# Reading a nanobody's interface with a HicB-like antitoxin

The target is a HicB-like antitoxin domain-containing protein of a toxin-antitoxin system, possibly a single domain of it.

Target sequence: MKSYVFRVVIEEDSFEDGGQAYHAYCPALAGCHTWGHTSEEALVNIQEAVELYVEDLIESSGEIPTDPSKGAVEFDTPSVVVNV

Starting nanobody: QVQLVESGGALVQPGGSLRLSCAASGFTVSRAIMRWYRQAPGKEREWVATINGRRGLTAYEDSVKGRFTISRDDARNTVYLQMNSLKPEDTAVYYCAKQDGPTVSRDIKQSWGQGTQVTVSS

Modelled complex:
């Protein structure tokens, strides 16, 4: 069983209509973005976006990026993630 | 064809409670990001709460935290908004929304229901 940990970035932004937004993305996964109305919404939704992205890579026999400089790490054993 | 039908809106006194329902068809709610919005007369539609599709994680607009709870019943393909400690400023038409596809821009594309009226007045 392999585990992957990805760093995500959340930054302030604006919706197309000018309303306050938060942009979340995963630097190691090209095109993996989401937008939320708050940083909390963006955070919970980027988690889903990353999981779907990785599942699509696995299903298409693609390689999962593991570039430590972009905050992606692979573990060959079970892992837990602690957010404080 | 995606359809969302909201229900449960009513007239209620301040401090009261309501539960809104959003019956969904044409897709599986546990595979979609679902949101509640509300629109008061003369105001822009505003986001209230989100539940994401995979883990059912939730997020709330600050003014409703601790009072409102978004949830879903996967067997009934229905999303709920439990509203407690209602205030006059919660008066609005409440809309259920399904996010259409992955978010790829600053414009969150969504499918909308017709809305249900919630009125909080003494």
């Amino acid at each position: 069983m392999k585990s992957y940990v990805f760093r995500v970035v959340i930054e302030e932004d604006s919706f197309e209509d000018g309303g306050q937004a938060y942009h979340a993305y995963c630097p190691a996964l090209a095109g993996c973005h989401t937008w939320g109305h708050t940083s909390e919404e963006a955070l919970v939704n980027i988690q889903e976006a990353v999981e779907l992205y990785v599942e699509d890579l696995i299903e298409s026999s693609g390689e999962i990026p593991t570039d430590p400089s972009k905050g992606a790490v692979e573990f060959d054993t079970p892992s837990v993630v602690v957010n404080v | 064809q995606v359809q969302l039908v909201e229900s449960g809106g009513a007239l209620v006194q301040p401090g009261g409670s309501l539960r809104l329902s959003c019956a969904a068809s044409g897709f599986t709610v546990s595979r979609a990001i679902m949101r509640w919005y509300r629109q008061a007369p003369g105001k822009e539609r505003e986001w209230v709460a989100t539940i994401n599709g995979r883990r059912g994680l939730t997020a709330y607009e600050d003014s409703v935290k601790g009072r409102f709870t978004i949830s879903r019943d996967d067997a009934r393909n229905t999303v709920y908004l439990q509203m407690n400690s209602l205030k006059p400023e919660d008066t609005a038409v409440y809309y259920c929304a399904k996010q259409d596809g992955p978010t790829v821009s600053r414009d969150i594309k969504q499918s909308w229901g017709q809305g249900t009226q919630v009125t909080v007045s003494s």

The nanobody's CDR1, CDR2 and framework sit along an acidic target helix. Binder Arg35 forms a salt bridge with target Glu41, and binder Arg54 and Arg55 both pair with target Glu51. CDR3 lies against the target strands carrying Phe15, Thr34 and Trp35. Numbering is sequential along each chain and follows no antibody scheme.

Every structure and outcome here comes from computation, with no affinity measured. Each mutant is made from and compared with the running best, initially the starting design.

## Charged positions in the CDRs

What does p.Asp107Glu in CDR3 do?

Result: Predicted affinity is essentially unchanged, so Asp107 stays. Either acid places a negative charge near target Glu16, and lengthening the side chain probably leaves that mismatch unresolved.

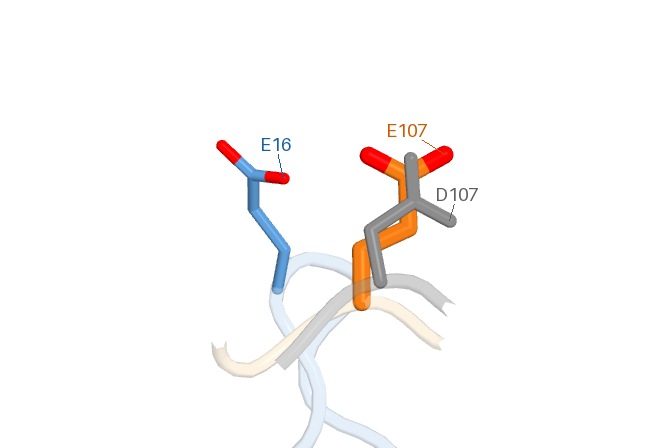
The p.Asp107Glu substitution beside target Glu16, with the old side chain gray, the new one orange and the target blue. These views use one predicted model apiece and draw its polar contacts as dashes; the discussion ignores those that don't recur across predictions.

How does p.Arg55Glu + p.Ser105Arg, in CDR2 and CDR3, fare?

Result: The pair is expected to reduce affinity. Binder Arg55 had a salt bridge to target Glu51, while Ser105 only grazed target Trp35. The mutant cannot be placed reliably. Repulsion from Glu51 is plausible, but neither substitution is tested alone.

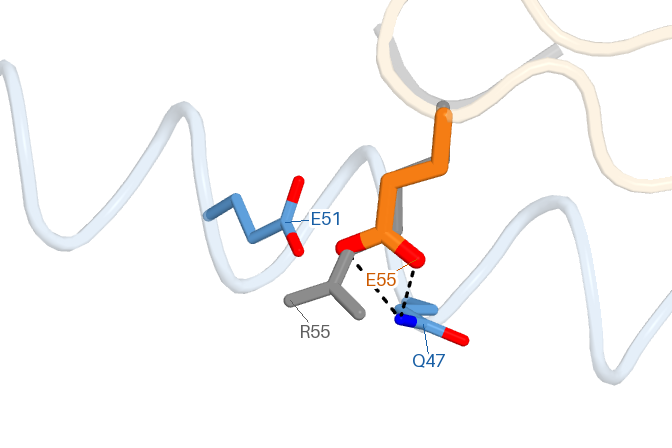
The p.Arg55Glu substitution with target Gln47 and Glu51.

What follows from p.Arg35Tyr in CDR1?

Result: It is expected to hurt greatly. Neutral tyrosine cannot reproduce arginine's salt bridge to target Glu41, which may be why no dependable binding arrangement emerges.

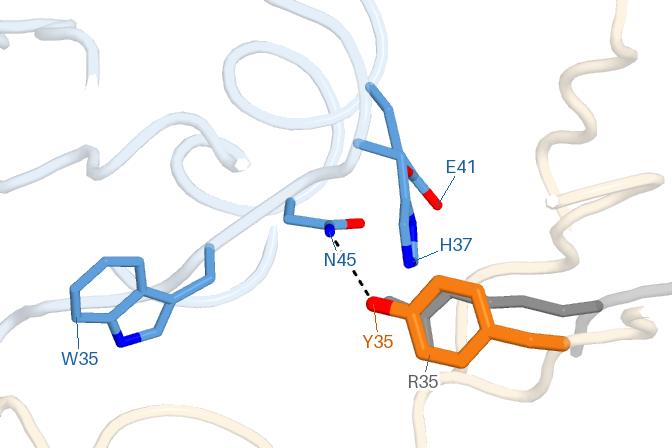
The p.Arg35Tyr substitution among target Trp35, His37, Glu41 and Asn45.

## The CDR3 tip and the CDR2 turn

What is the effect of p.Thr103Tyr in CDR3?

Result: It is expected to enhance affinity, and this mutant becomes the running best. Threonine rested against target Thr34. Tyrosine reaches target Cys32, Ala49 and Tyr53 and hydrogen-bonds to the Tyr53 backbone. The larger ring seems to cover a fairly nonpolar patch, outweighing a lost backbone bond between binder Arg106 and target Glu16.

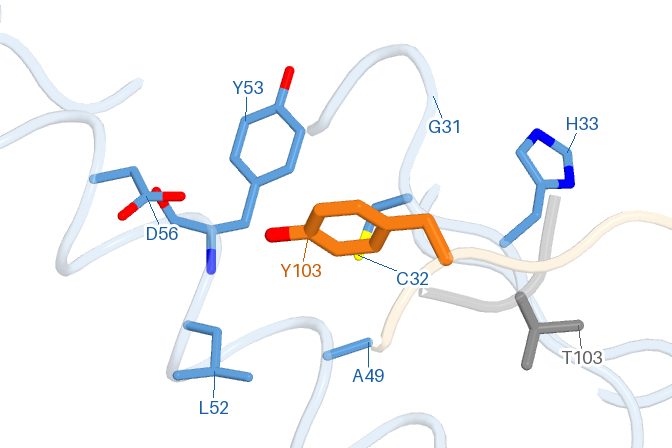
The p.Thr103Tyr substitution near target Cys32, Ala49 and Tyr53.

How does p.Gly53Asn in CDR2 compare?

Result: This is computed to be strongly unfavorable. Glycine's backbone hydrogen-bonded to target Glu48, whereas the mutant's placement is uncertain. The turn may depend on glycine's small size or backbone freedom.

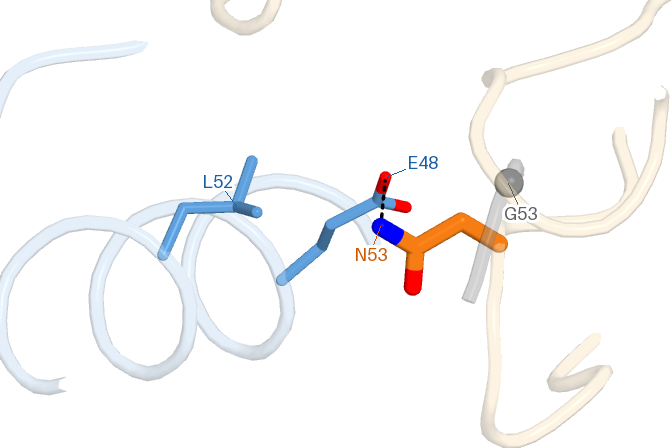
The p.Gly53Asn substitution with target Glu48 and Leu52.

What happens with p.Val104Gly in CDR3?

Result: The change is expected to help and joins Tyr103 in the running best. Valine touched target Thr34 and shared a backbone hydrogen bond with target His33, while glycine merely brushes target Trp35. Binder Tyr103 loses contacts too, so contacts do not explain the gain. Relief of loop strain is one possibility.

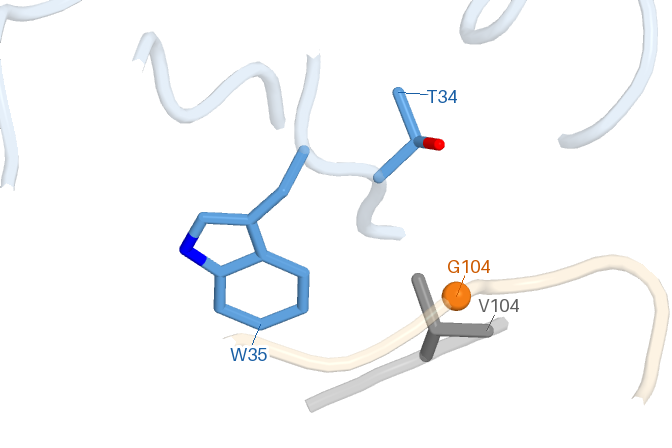
The p.Val104Gly substitution beside target Thr34 and Trp35.

With binder Gly104 in place, what does p.Gly53Asn do?

Result: It is expected to reduce affinity. Asparagine keeps the backbone bond to target Glu48 and adds packing and another hydrogen bond there. These apparent gains may conceal a cost in loop shape.

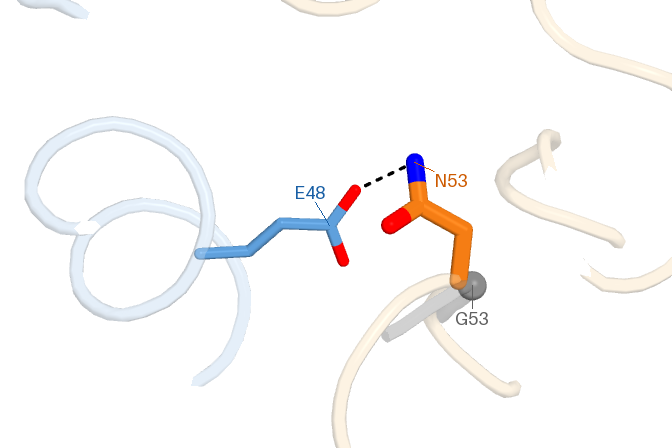
The p.Gly53Asn substitution next to target Glu48.

How does the CDR3 reversion p.Tyr103Thr fare?

Result: Going back is computed to be unfavorable, so Tyr103 stays. Threonine still meets target Ala49 but no longer reaches target Tyr53, supporting the idea that the ring's reach matters.

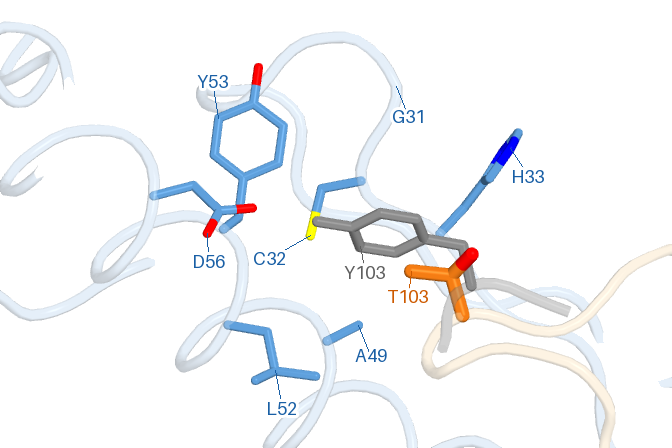
The p.Tyr103Thr substitution near target Cys32, Ala49 and Tyr53.

## The acidic helix and its neighboring strand

What comes of p.Ile33Tyr + p.Gly104Ala, in CDR1 and CDR3?

Result: Together they are expected to hurt. Tyrosine keeps isoleucine's contact with target Asn45, bonds to its backbone and reaches target Glu48. Alanine rests on target Thr34 and Trp35, where glycine made little contact. Binder Gly53 loses its backbone bond to Glu48, a possible cost, but this mutant alone cannot separate the substitutions.

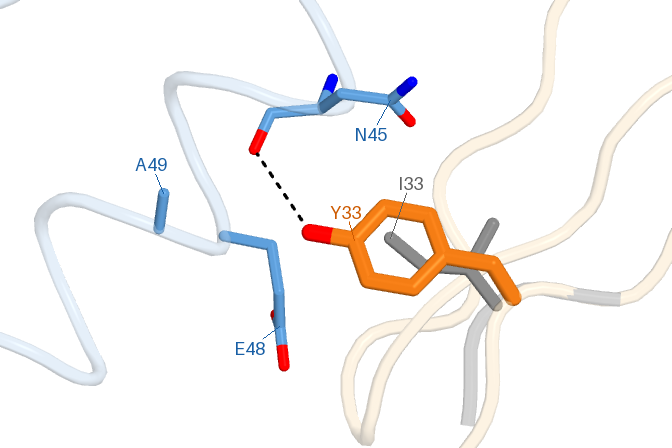
The p.Ile33Tyr substitution with target Asn45, Glu48 and Ala49.

What does p.Arg35His in CDR1 do?

Result: It is expected to reduce affinity sharply. Arginine lay against target His37 and paired with target Glu41, while histidine yields no trustworthy model of the complex. Shorter and mostly neutral, it probably shares tyrosine's inability to replace the salt bridge.

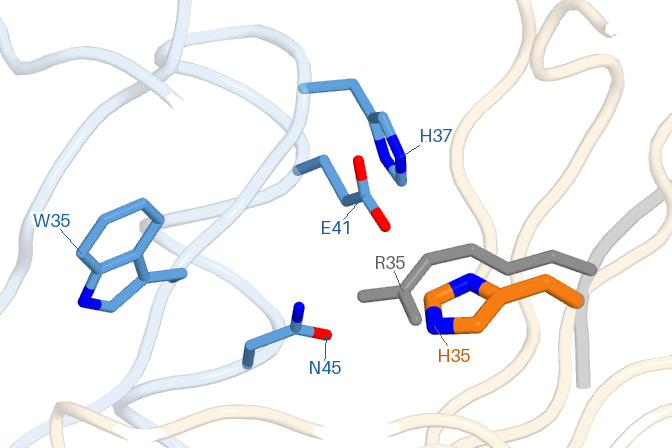
The p.Arg35His substitution among target Trp35, His37, Glu41 and Asn45.

How does CDR2 respond to p.Gly53Lys?

Result: Lysine is computed to be highly unfavorable. It retains the backbone bond to target Glu48 and leans against that residue, but binder Ile33 and Pro102 lose touch with target Asn45 and Leu52, respectively. Even a complementary charge apparently cannot make up for losing glycine.

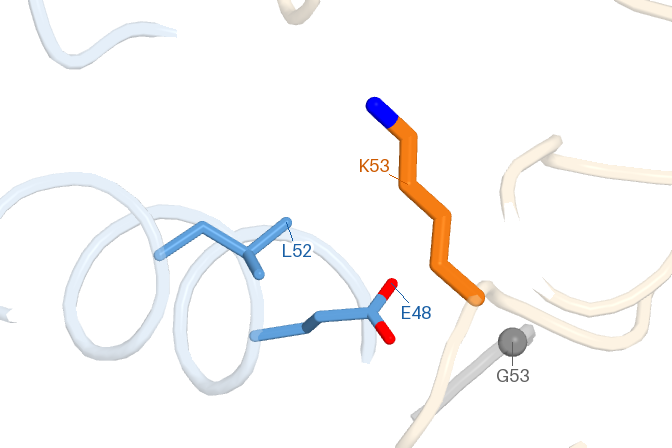
The p.Gly53Lys substitution with target Glu48 and Leu52.

What about p.Arg55Tyr + p.Ser105Leu, in CDR2 and CDR3?

Result: This combination is expected to hurt substantially. Tyrosine touches target Glu51 without arginine's salt bridge, and leucine, like serine, only skims target Trp35. Losing the positive charge would fit both mutants at binder position 55, although each also alters position 105.

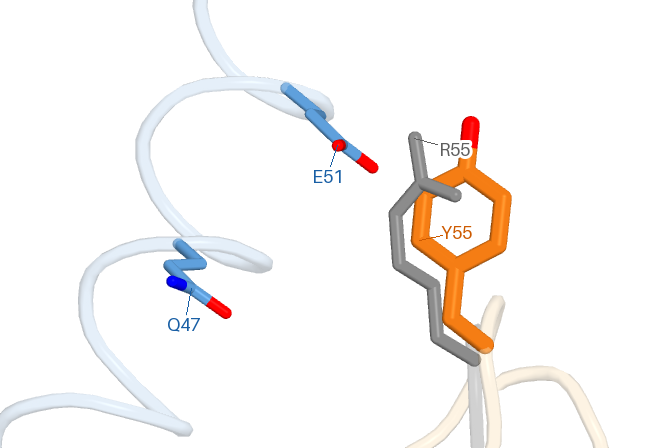
The p.Arg55Tyr substitution beside target Gln47 and Glu51.

What does p.Ile33Tyr in CDR1 do alone?

Result: It is computed to be roughly neutral and is not kept. Tyrosine still contacts target Asn45 and adds a hydrogen bond to target Glu48, perhaps offset by lost CDR3 packing. The earlier pair's penalty therefore probably came from binder Ala104, alone or in combination.

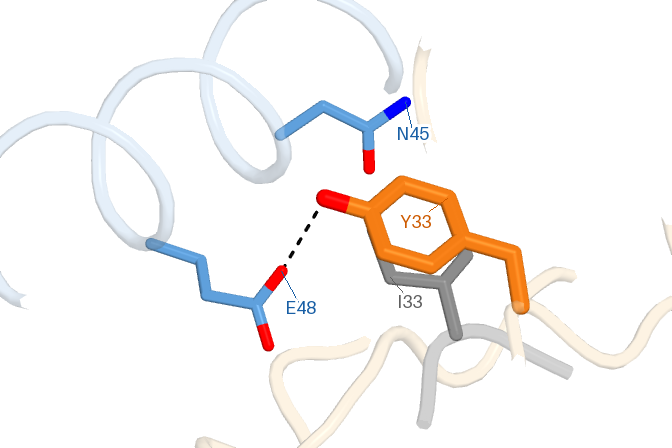
The p.Ile33Tyr substitution with target Asn45 and Glu48.

## The CDR3 flanks and the neighboring loops

How does p.Asp107Ser + p.Ile108Leu in CDR3 compare?

Result: The pair is computed to be favorable, and both substitutions enter the running best. Like their predecessors, serine touches target Glu16 and leucine touches target Phe15. Removing a negative charge near Glu16 may be the benefit, consistent with glutamate making no difference, but leucine's shape could equally contribute.

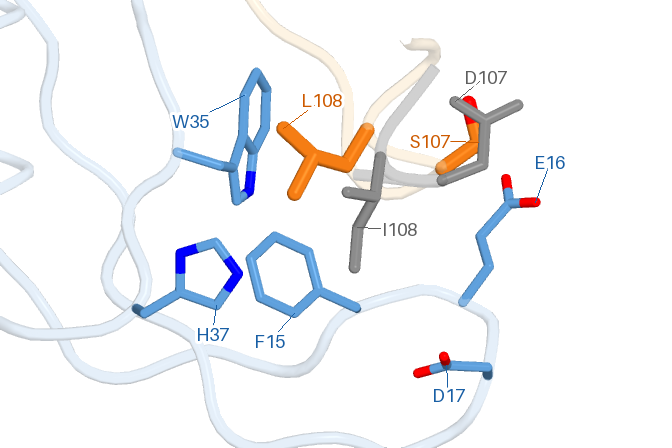
The p.Asp107Ser + p.Ile108Leu substitutions near target Phe15, Glu16 and Trp35.

What is the effect of p.Asn52Ser in CDR2?

Result: Little change in affinity is expected, and Asn52 stays. Its hydrogen bond to the target Val44 backbone gives way to glancing contacts. A new backbone bond from binder Tyr103 to target Thr34 may compensate.

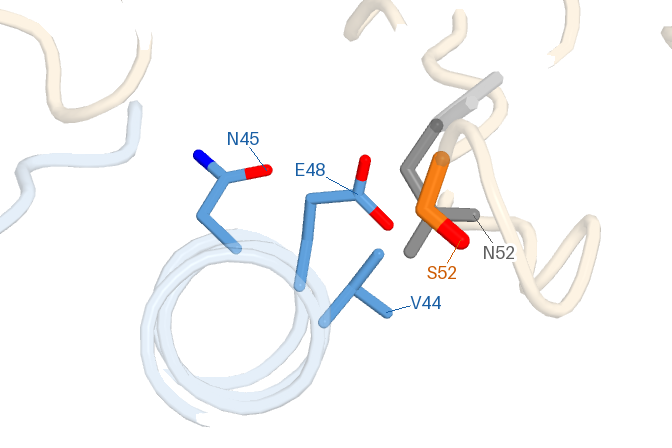
The p.Asn52Ser substitution with target Val44, Asn45 and Glu48.

What happens with p.Arg31Thr in CDR1?

Result: It is expected neither to help nor to hurt, and is not adopted. Arginine scarcely reached target Glu48 and threonine makes no lasting contact, suggesting that this charge is peripheral.

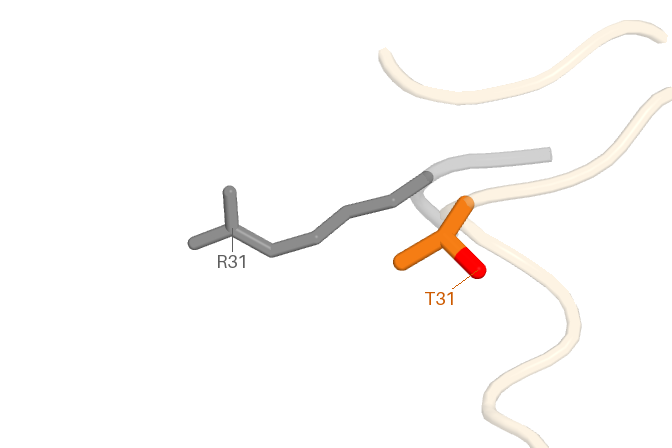
The p.Arg31Thr substitution, with no target residue close enough to draw.

How does p.Gly101Asp in CDR3 fare?

Result: Predicted affinity holds about level, leaving the running best unchanged. Neither residue consistently touches the target, which may explain why an added acid is tolerated.

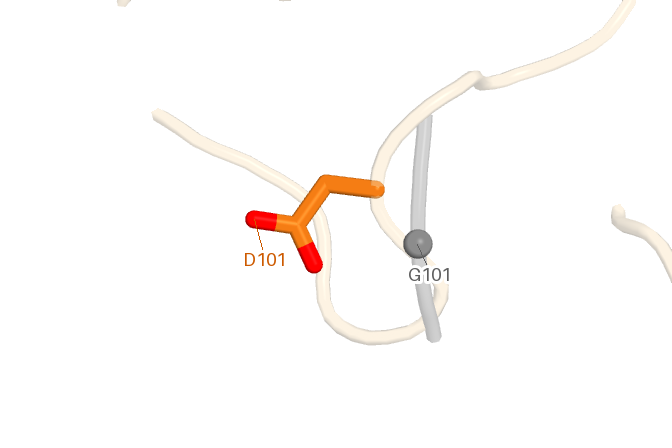
The p.Gly101Asp substitution, with no target residue near enough to show.

## The whole interface

The overall best design carries p.Thr103Tyr + p.Val104Gly + p.Asp107Ser + p.Ile108Leu. It is computed to be far more favorable than the start, with moderate confidence in its modelled interface.

Final nanobody: QVQLVESGGALVQPGGSLRLSCAASGFTVSRAIMRWYRQAPGKEREWVATINGRRGLTAYEDSVKGRFTISRDDARNTVYLQMNSLKPEDTAVYYCAKQDGPYGSRSLKQSWGQGTQVTVSS

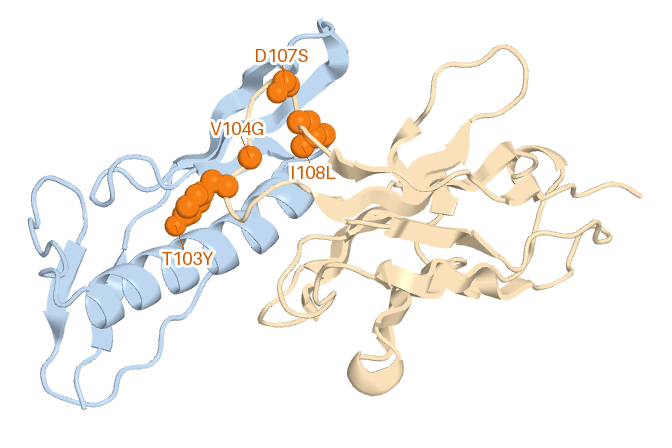
The final complex, with the target pale blue, the binder pale orange and side chains that differ from the start as orange spheres.

Along the acidic helix, the predictions favor long, positive binder side chains: Arg35 facing target Glu41 and, less certainly, Arg55 facing target Glu51. Binder Tyr37, Trp47, Thr50, Arg54 and Lys65 also support the modelled interface, though none is varied.

In CDR3, they favor an aromatic residue at 103 reaching target Ala49 and Tyr53, followed by glycine at 104. They also favor neutral Ser107 together with hydrophobic Leu108, beside target Glu16 and Phe15.

The predictions argue against replacing binder Arg35, adding a side chain at Gly53 or Gly104, or shrinking Tyr103 to threonine. Extra contacts alone are a poor guide here, since at binder positions 53 and 104 the preferred residue touches the target less.